# A nanobody against a DUF6894 domain, mutation by mutation

The target was a DUF6894 domain-containing protein from Sphingomonas gellani.

Target sequence: MRCRPMARYFLHLSNSFGFIHDEEGAEAADLSDARTLAVTTIRSLLSDEIKDGRFNLKGKIEIADDRGVQLAVVPFSDAVEVADANARMTMDQPDRPGT

Starting nanobody, numbered sequentially like the target: QVQLQESGGGLVQAGGSLRLSCTYSGQTSRIAAFGWFRQAPGKERETVATIRTKNGSTQYADAVKGRFTISRDNAKDTVYLEMNSLKPEDTAVYYCASIGKYYSVLYPKNWGQGTQVTVSS

Predicted complex (target, then binder):
Amino acid sequence: MRCRPMARYFLHLSNSFGFIHDEEGAEAADLSDARTLAVTTIRSLLSDEIKDGRFNLKGKIEIADDRGVQLAVVPFSDAVEVADANARMTMDQPDRPGT
Amino acid sequence: QVQLQESGGGLVQAGGSLRLSCTYSGQTSRIAAFGWFRQAPGKERETVATIRTKNGSTQYADAVKGRFTISRDNAKDTVYLEMNSLKPEDTAVYYCASIGKYYSVLYPKNWGQGTQVTVSS
Repeated sequence: MRCRPMARYFLHLSNSFGFIHDEEGAEAADLSDARTLAVTTIRSLLSDEIKDGRFNLKGKIEIADDRGVQLAVVPFSDAVEVADANARMTMDQPDRPGT
Repeated sequence: QVQLQESGGGLVQAGGSLRLSCTYSGQTSRIAAFGWFRQAPGKERETVATIRTKNGSTQYADAVKGRFTISRDNAKDTVYLEMNSLKPEDTAVYYCASIGKYYSVLYPKNWGQGTQVTVSS
């Protein structure tokens, strides 16, 4: 039986309210798992905010290692899919010429 | 539900000092930190200082290190921001916020109404 060694990742919040350090960090097996945790975290906080009528996607989680090296950035918009009353205008333009 | 109310803002001369207070109430058991934030005219709101409830650990924006001190009095349900050596660029509306925790990530959840600080030369 092999266990993947856990590493500590720091998930810093950066948004229109500024930057807030994650001083505790979280253990994850690798960067891929740390990115999944970031996505789950964003969904959790957005769920809480929408109960109060707020839905603000201007933010990101910056994932760093225990030496402070930034390894990844996960924008809030990467954690959710958004459709509105004009959803036909978002991602469904397959024959559109490139810019 | 967490309610927060700031007080102590005002007009002060450059080089002066001011102490802001933030009284909190409501369901405080899930609060991971408190923070002071500020918003100058035409600018985005920015983090000034935070204090963790668990261990009292503090963090400061570079612009205020050595001049501002965040502290918490649990008996009075109050968070303070002591501001010394004030500069005109410290002029802003100052907001207190309670900060929730989502896994290890800290996110401001509840905000006070703000208190104006104006630093004149």

All structures and binding effects described here were computed, and none was measured.

## CDR3 and the target's acidic residues

Step 1 made two mutations in the binder's CDR3 loop, Ser104Arg/Lys109Tyr. Ser104 had hydrogen-bonded to target Asp22 and rested on Gly25, while Lys109 had formed a salt bridge with target Asp48. Computed binding went down sharply. Arg104 traded Asp22 for target Glu24, Gly25 and Ala26, and Tyr109 only grazed target Glu49 and Arg54. Either lost polar contact could have been responsible.

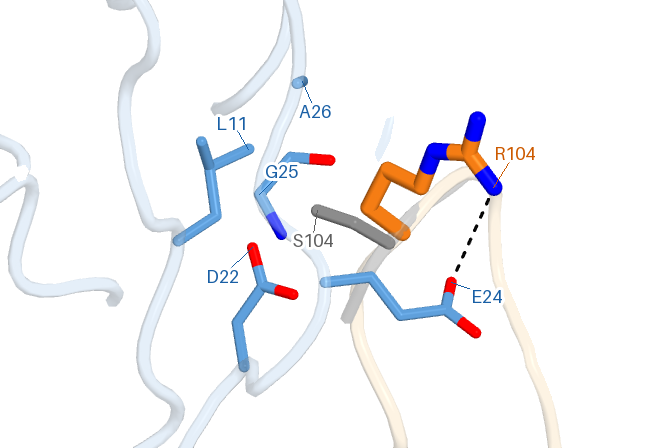
Ser104Arg near target Asp22, Glu24 and Gly25, with the old side chain gray, the new one orange and target residues blue. Here and below, any dashes link polar atoms that lie close in one sampled model; a bond that most other predictions lack is treated as absent in the text.

Step 2 tried Tyr103Arg on the starting design, at a CDR3 residue lying against target Leu37. It was predicted to be damaging. Arginine still reached Leu37, but neighboring binder Tyr102 shifted and lost its hydrogen bond to target Asp48. A flexible, charged chain may have supported the loop less well than a ring.

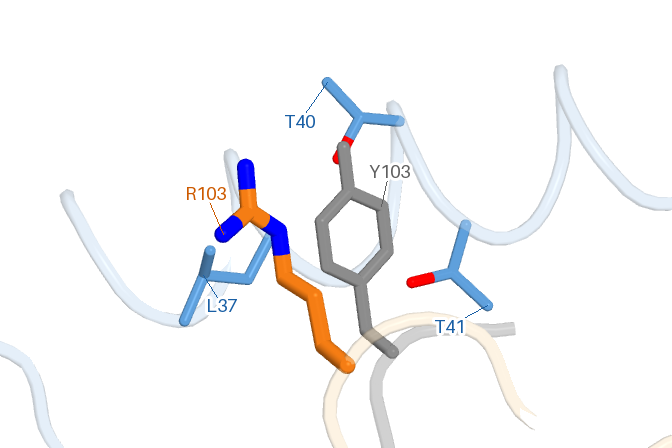
Tyr103Arg beside target Leu37, Thr40 and Thr41.

## The target's hydrophobic surface

In step 3, Pro108Glu replaced a CDR3 proline that sat on target Phe17 and Ile20. The mutation was predicted to be highly deleterious. No reliable bound arrangement emerged, but a charge against nonpolar side chains and the loss of proline's backbone rigidity were both plausible causes.

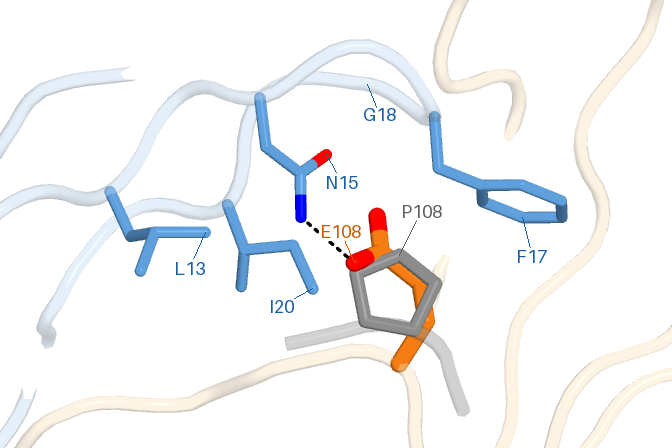
Pro108Glu with target Phe17 and Ile20.

Step 4, Tyr107Arg, changed the adjacent binder residue, whose ring nestled among target Leu13, Leu45, Glu49 and Phe76. The modelled interaction became much weaker. The binder could not be placed with confidence, perhaps because this largely greasy pocket could not accommodate a charge.

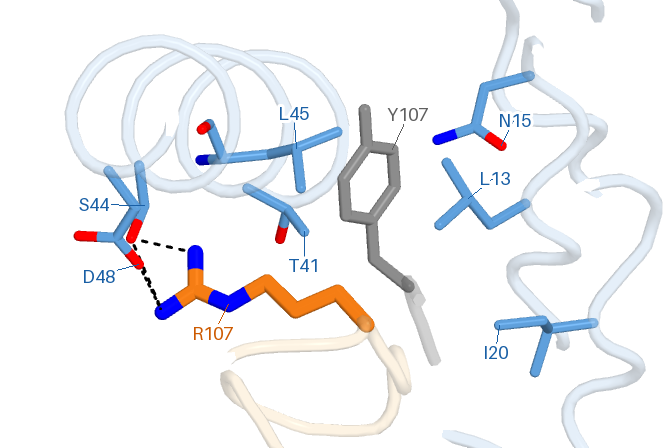
Tyr107Arg near target Leu13, Leu45 and Asp48.

## Along the target helix

Step 5 introduced Lys109Arg, where the binder's lysine had paired with target Asp48. This was predicted to be advantageous, and the variant became the current lead. Arg109 formed salt bridges with target Glu49 and Asp52, lay against Asp48 and Glu49, and hydrogen-bonded to the Asp48 backbone. Arginine's broad guanidinium group can engage several acceptors at once, which probably outweighed its closeness to the target's positive Arg54.

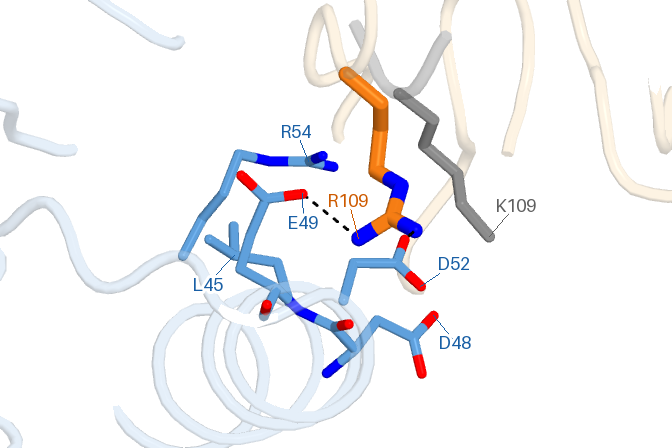
Lys109Arg among target Asp48, Glu49, Asp52 and Arg54.

Step 6 tested Tyr103His. In the current lead, this tyrosine touched target Leu37, Thr40 and Thr41. The change was predicted to be neutral and was not kept. Histidine stayed on Leu37 and Thr41 and hydrogen-bonded to the latter, so a smaller ring apparently sufficed.

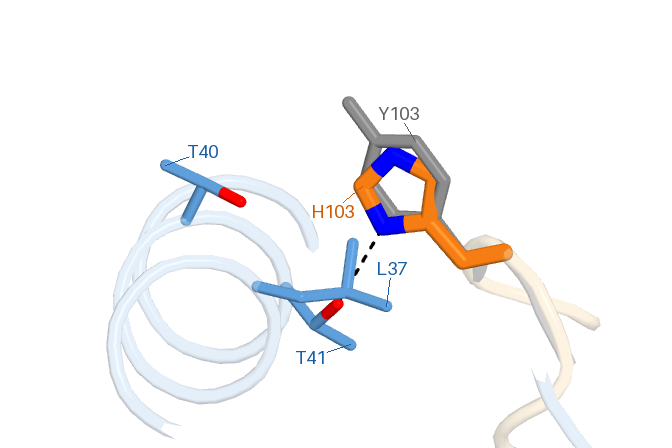
Tyr103His next to target Leu37, Thr40 and Thr41.

With Tyr107Asn, step 7 returned to the binder ring held by target Leu13, Leu45, Glu49 and Phe76. Computed binding fell steeply. There was no trustworthy model of the complex, though a short polar amide would be expected to suit the pocket poorly.

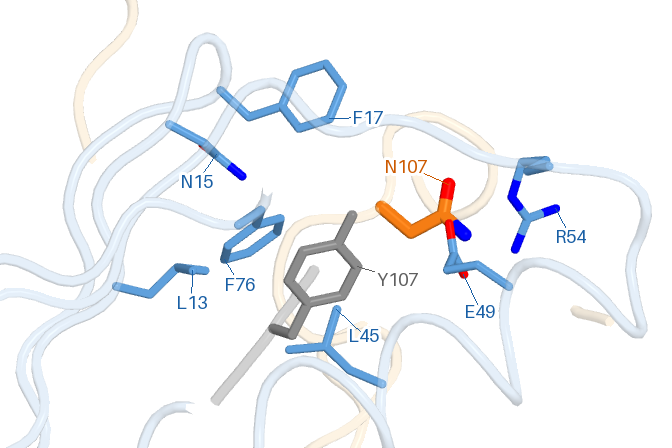
Tyr107Asn, laid onto the earlier design's pose, with target Leu13, Leu45, Glu49 and Phe76.

Step 8, Arg109Ser, shortened the binder side chain that engaged target Asp48, Glu49 and Asp52. The variant was inferior by the score. Serine merely brushed target Arg54, and it presumably lacked both the reach and the charge to use the acidic cluster.

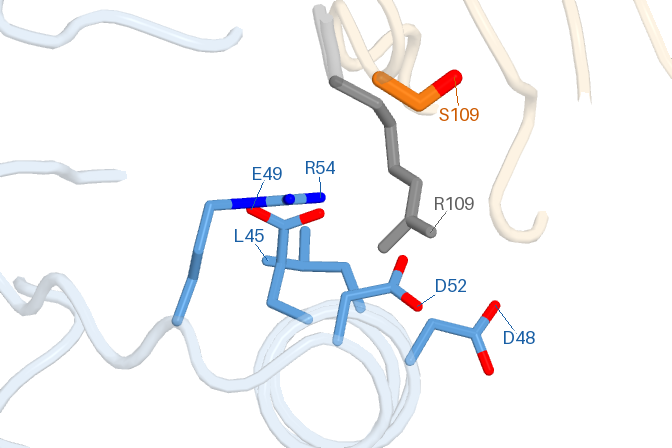
Arg109Ser facing target Asp48, Glu49, Asp52 and Arg54.

Step 9 was Tyr102Ile. This CDR3 tyrosine lay across target Ser44, Leu45 and Asp48 and hydrogen-bonded to Asp48. The mutation was predicted to be severely damaging. Isoleucine touched target Thr41, Ser44 and Leu45 but missed Asp48. Binder Tyr107 also left target Leu13, and framework contacts with target Phe17 and Ile20 disappeared, suggesting that Tyr102 helped seat the whole binder.

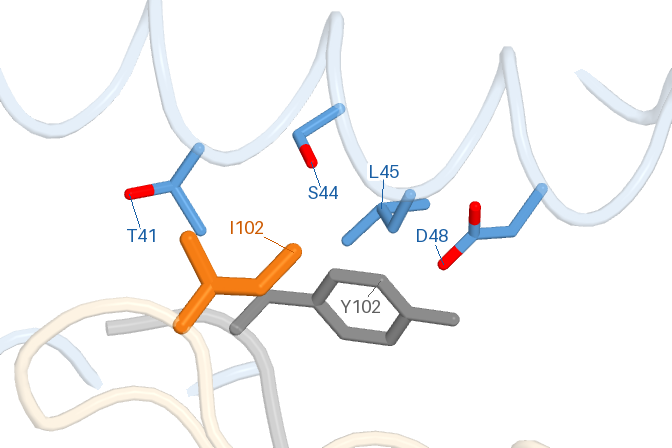
Tyr102Ile against target Thr41, Ser44, Leu45 and Asp48.

Step 10 combined Tyr103Phe/Arg109Ile, altering the binder's contacts with target Leu37, Thr40 and Thr41 and with the acidic cluster. The modelled interaction weakened greatly. Phe103 kept only Leu37, Ile109 made just a backbone hydrogen bond to target Arg54, and binder Leu106 lost target Ile20. The missing salt bridges were a likely cause, although the phenylalanine's share could not be separated.

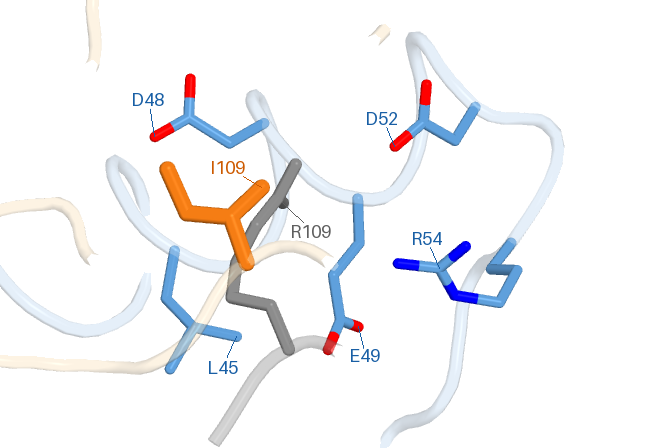
Arg109Ile near target Asp48, Glu49, Asp52 and Arg54.

## Positions 102 to 107 and the neighboring CDR2

Step 11 applied Ser104Arg alone to the current lead, replacing the binder serine that contacted target Asp22 and Gly25. Computed binding dropped a long way. Arginine again bridged to target Glu24 and touched Gly25 and Ala26, but the Asp22 hydrogen bond was gone, and binder Arg109 lost some of its contact with target Asp48 and Glu49. A new salt bridge seemingly could not compensate for displacing a small, well-placed hydroxyl.

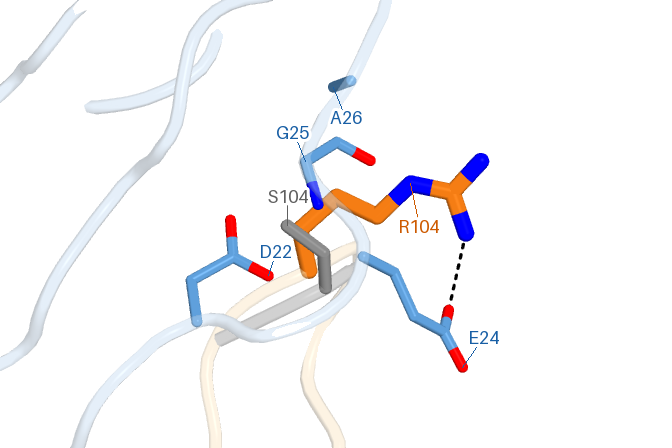
Ser104Arg with target Asp22, Glu24, Gly25 and Ala26.

In step 12, Tyr102Asp removed the binder ring from target Ser44, Leu45 and Asp48. It was predicted to be strongly deleterious. Aspartate touched target Thr41 and hydrogen-bonded to Ser44, while binder Tyr107 slipped off target Leu13 and Glu49. The short side chain covered less of the helix, and Asp48 may have repelled its charge.

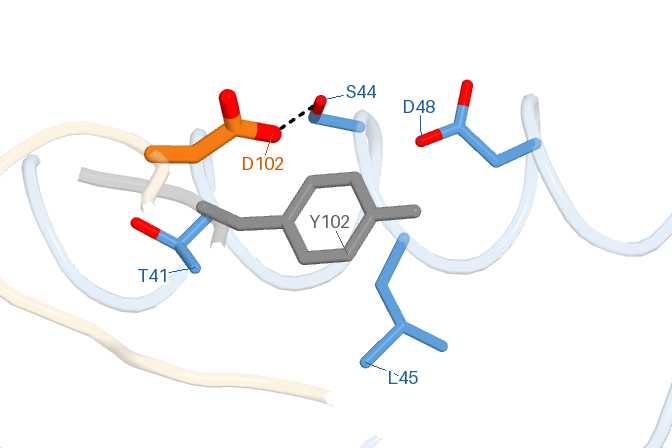
Tyr102Asp beside target Thr41, Ser44, Leu45 and Asp48.

Step 13 paired Arg52Asn/Tyr107Trp. The binder's Arg52, in CDR2, had only skimmed target Glu23, whereas Tyr107 occupied the pocket of target Leu13, Leu45, Glu49 and Phe76. By the score, the pair was inferior. Asn52 remained marginal. Trp107 kept the pocket contacts, reached target Phe17 and hydrogen-bonded to Glu49, although binder Arg109 no longer lay against Glu49. The contacts did not clearly explain the decline, and neither mutation was tested alone.

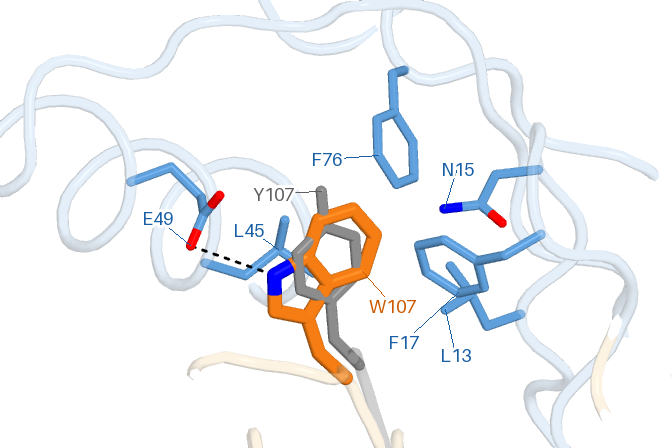
Tyr107Trp among target Leu13, Phe17, Leu45, Glu49 and Phe76.

Step 14, Tyr107Ala, cut the binder side chain in that same pocket back to a methyl group. The modelled interaction got weaker. Alanine touched only target Leu45. The penalty was smaller than with arginine or asparagine, suggesting that an underfilled pocket cost less than one offered those polar groups.

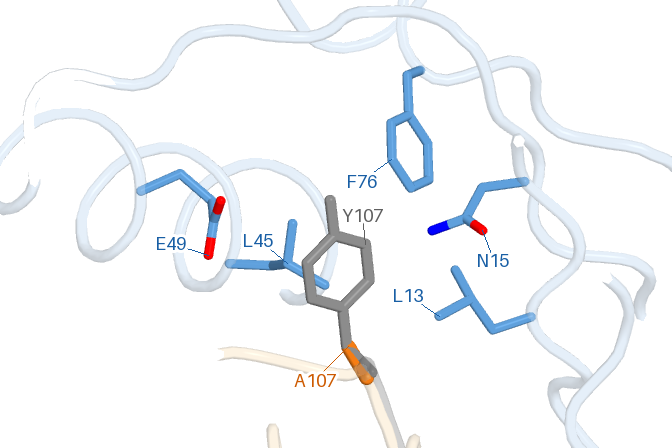
Tyr107Ala with target Leu13, Leu45, Glu49 and Phe76.

Step 15 tried Tyr102Met in place of the binder tyrosine on target Ser44, Leu45 and Asp48. The variant was far inferior by the score. Methionine reached only target Thr41 and Ser44, and binder Tyr107 lost target Leu13, Glu49 and Phe76. As with isoleucine, hydrophobicity alone did not seem to replace a ring that could hydrogen-bond to Asp48.

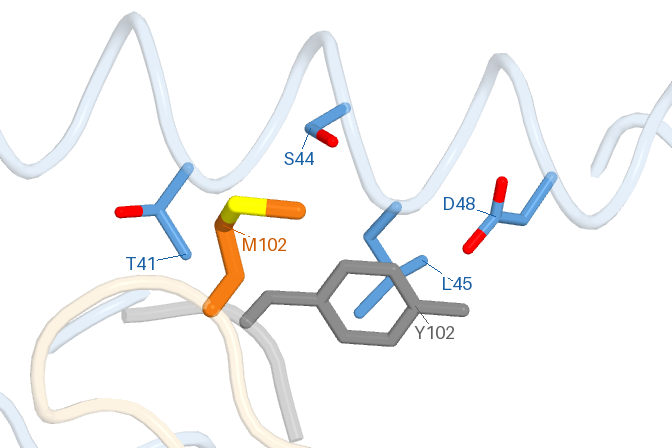
Tyr102Met near target Thr41, Ser44, Leu45 and Asp48.

Step 16, Tyr103Trp, enlarged the binder ring on target Leu37, Thr40 and Thr41. It was predicted to be tolerated without gain, so the current lead stayed. Tryptophan kept those contacts and added target Ser44. This site appeared to accept rings of different sizes without rewarding extra coverage.

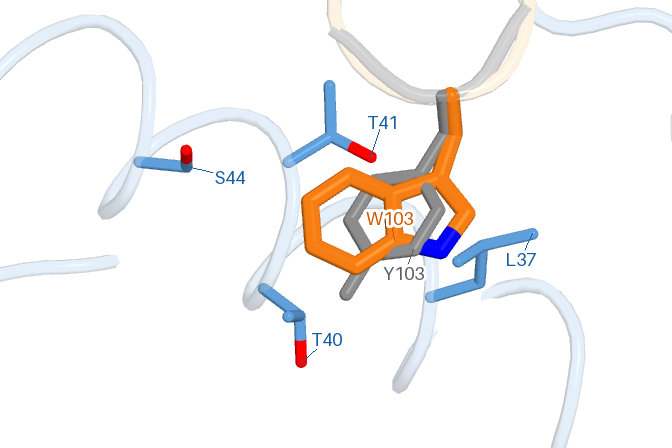
Tyr103Trp against target Leu37, Thr40, Thr41 and Ser44.

Step 17 made Thr53Val/Ser104Thr. Binder Thr53, in CDR2, had no persistent target contact, and Ser104 engaged target Asp22 and Gly25. Computed binding went up, and both mutations entered the current lead. Thr104 preserved the Asp22 hydrogen bond and leaned on target Glu24, while binder Tyr103 moved from target Thr40 and Thr41 toward Ala26. Threonine's added methyl may have improved the fit, but Val53, though still without steady contact, could have contributed indirectly.

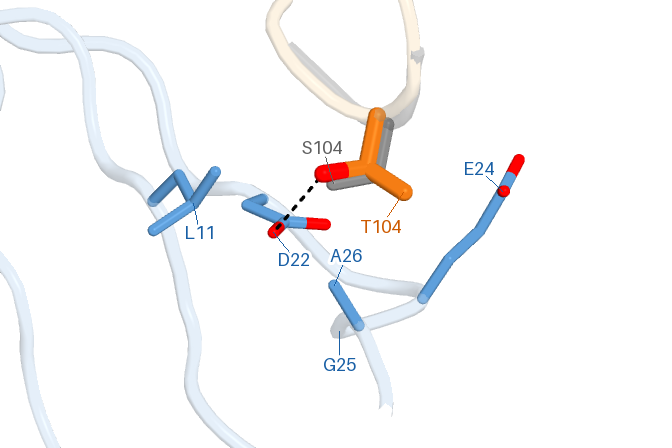
Ser104Thr with target Asp22, Glu24 and Gly25.

## The binder residues around target Asp48

Step 18 tested Tyr102His, again at the binder position spanning target Ser44, Leu45 and Asp48. It was predicted to be deleterious. Histidine retained all these partners and hydrogen-bonded to Ser44 and Asp48, which may explain why it cost less than isoleucine, aspartate or methionine. Its shortfall against tyrosine was less clear, though binder Arg109 lost its packing against target Glu49.

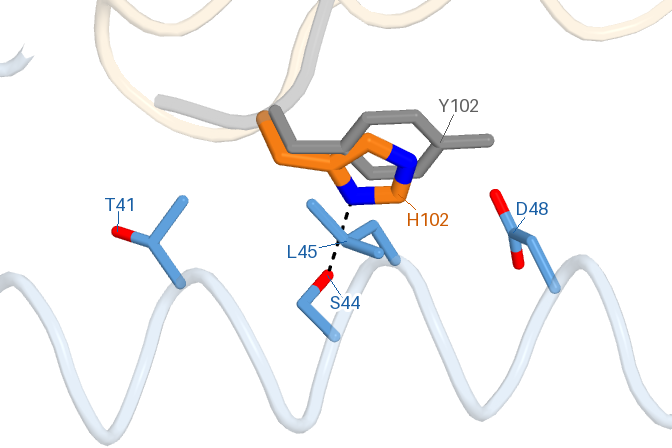
Tyr102His beside target Ser44, Leu45 and Asp48.

Step 19, Arg109Tyr, replaced the binder arginine that engaged target Asp48, Glu49 and Asp52 and made a backbone hydrogen bond to Arg54. Computed binding went down. Tyrosine kept only that backbone bond. Binder Arg30, in CDR1, picked up target Asp52, but apparently could not make up for the lost arginine.

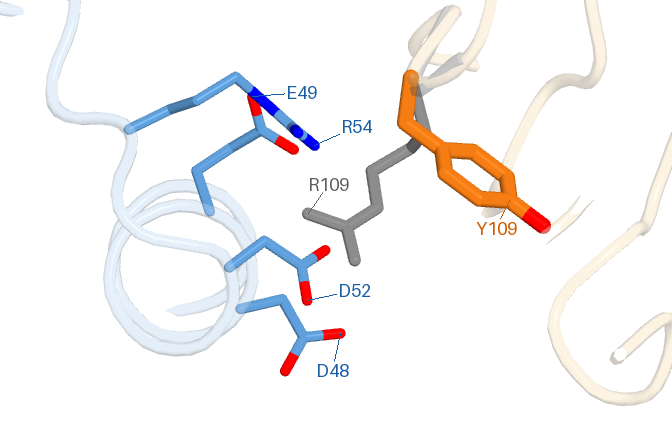
Arg109Tyr facing target Asp48, Glu49, Asp52 and Arg54.

## The interface as a whole

The best design was the lead from step 17, carrying Thr53Val/Ser104Thr/Lys109Arg. It was far superior to the start by the score, and its interface was modelled with confidence.

Final sequence: QVQLQESGGGLVQAGGSLRLSCTYSGQTSRIAAFGWFRQAPGKERETVATIRVKNGSTQYADAVKGRFTISRDNAKDTVYLEMNSLKPEDTAVYYCASIGKYYTVLYPRNWGQGTQVTVSS

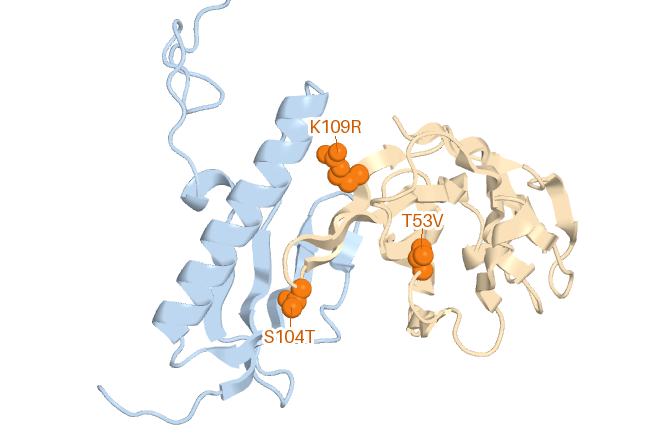
The final complex, with the target pale blue, the binder pale orange and side chains that differ from the start as orange spheres.

The predictions favored a binder whose CDR3 carried the interface with a nonpolar center and specific polar contacts around it. At the center, they favored Tyr107 among target Leu13, Leu45 and Phe76, and Pro108 on target Ile20. Binder Val105, Leu106 and framework residues Phe37, Arg45 and Trp111 added packing but were never varied.

Around that center, the predictions favored tyrosine at binder position 102, lying on the helix and hydrogen-bonding to target Asp48. They also favored a small hydroxyl side chain at 104 for target Asp22, and arginine at 109 for target Asp48, Glu49 and Asp52. Position 103 accepted tyrosine, histidine or tryptophan against target Leu37.

The changes to avoid, by these predictions, were arginine, asparagine or alanine at 107, glutamate at 108, nonaromatic residues at 102, arginine at 103 or 104, and loss of the positive charge at 109.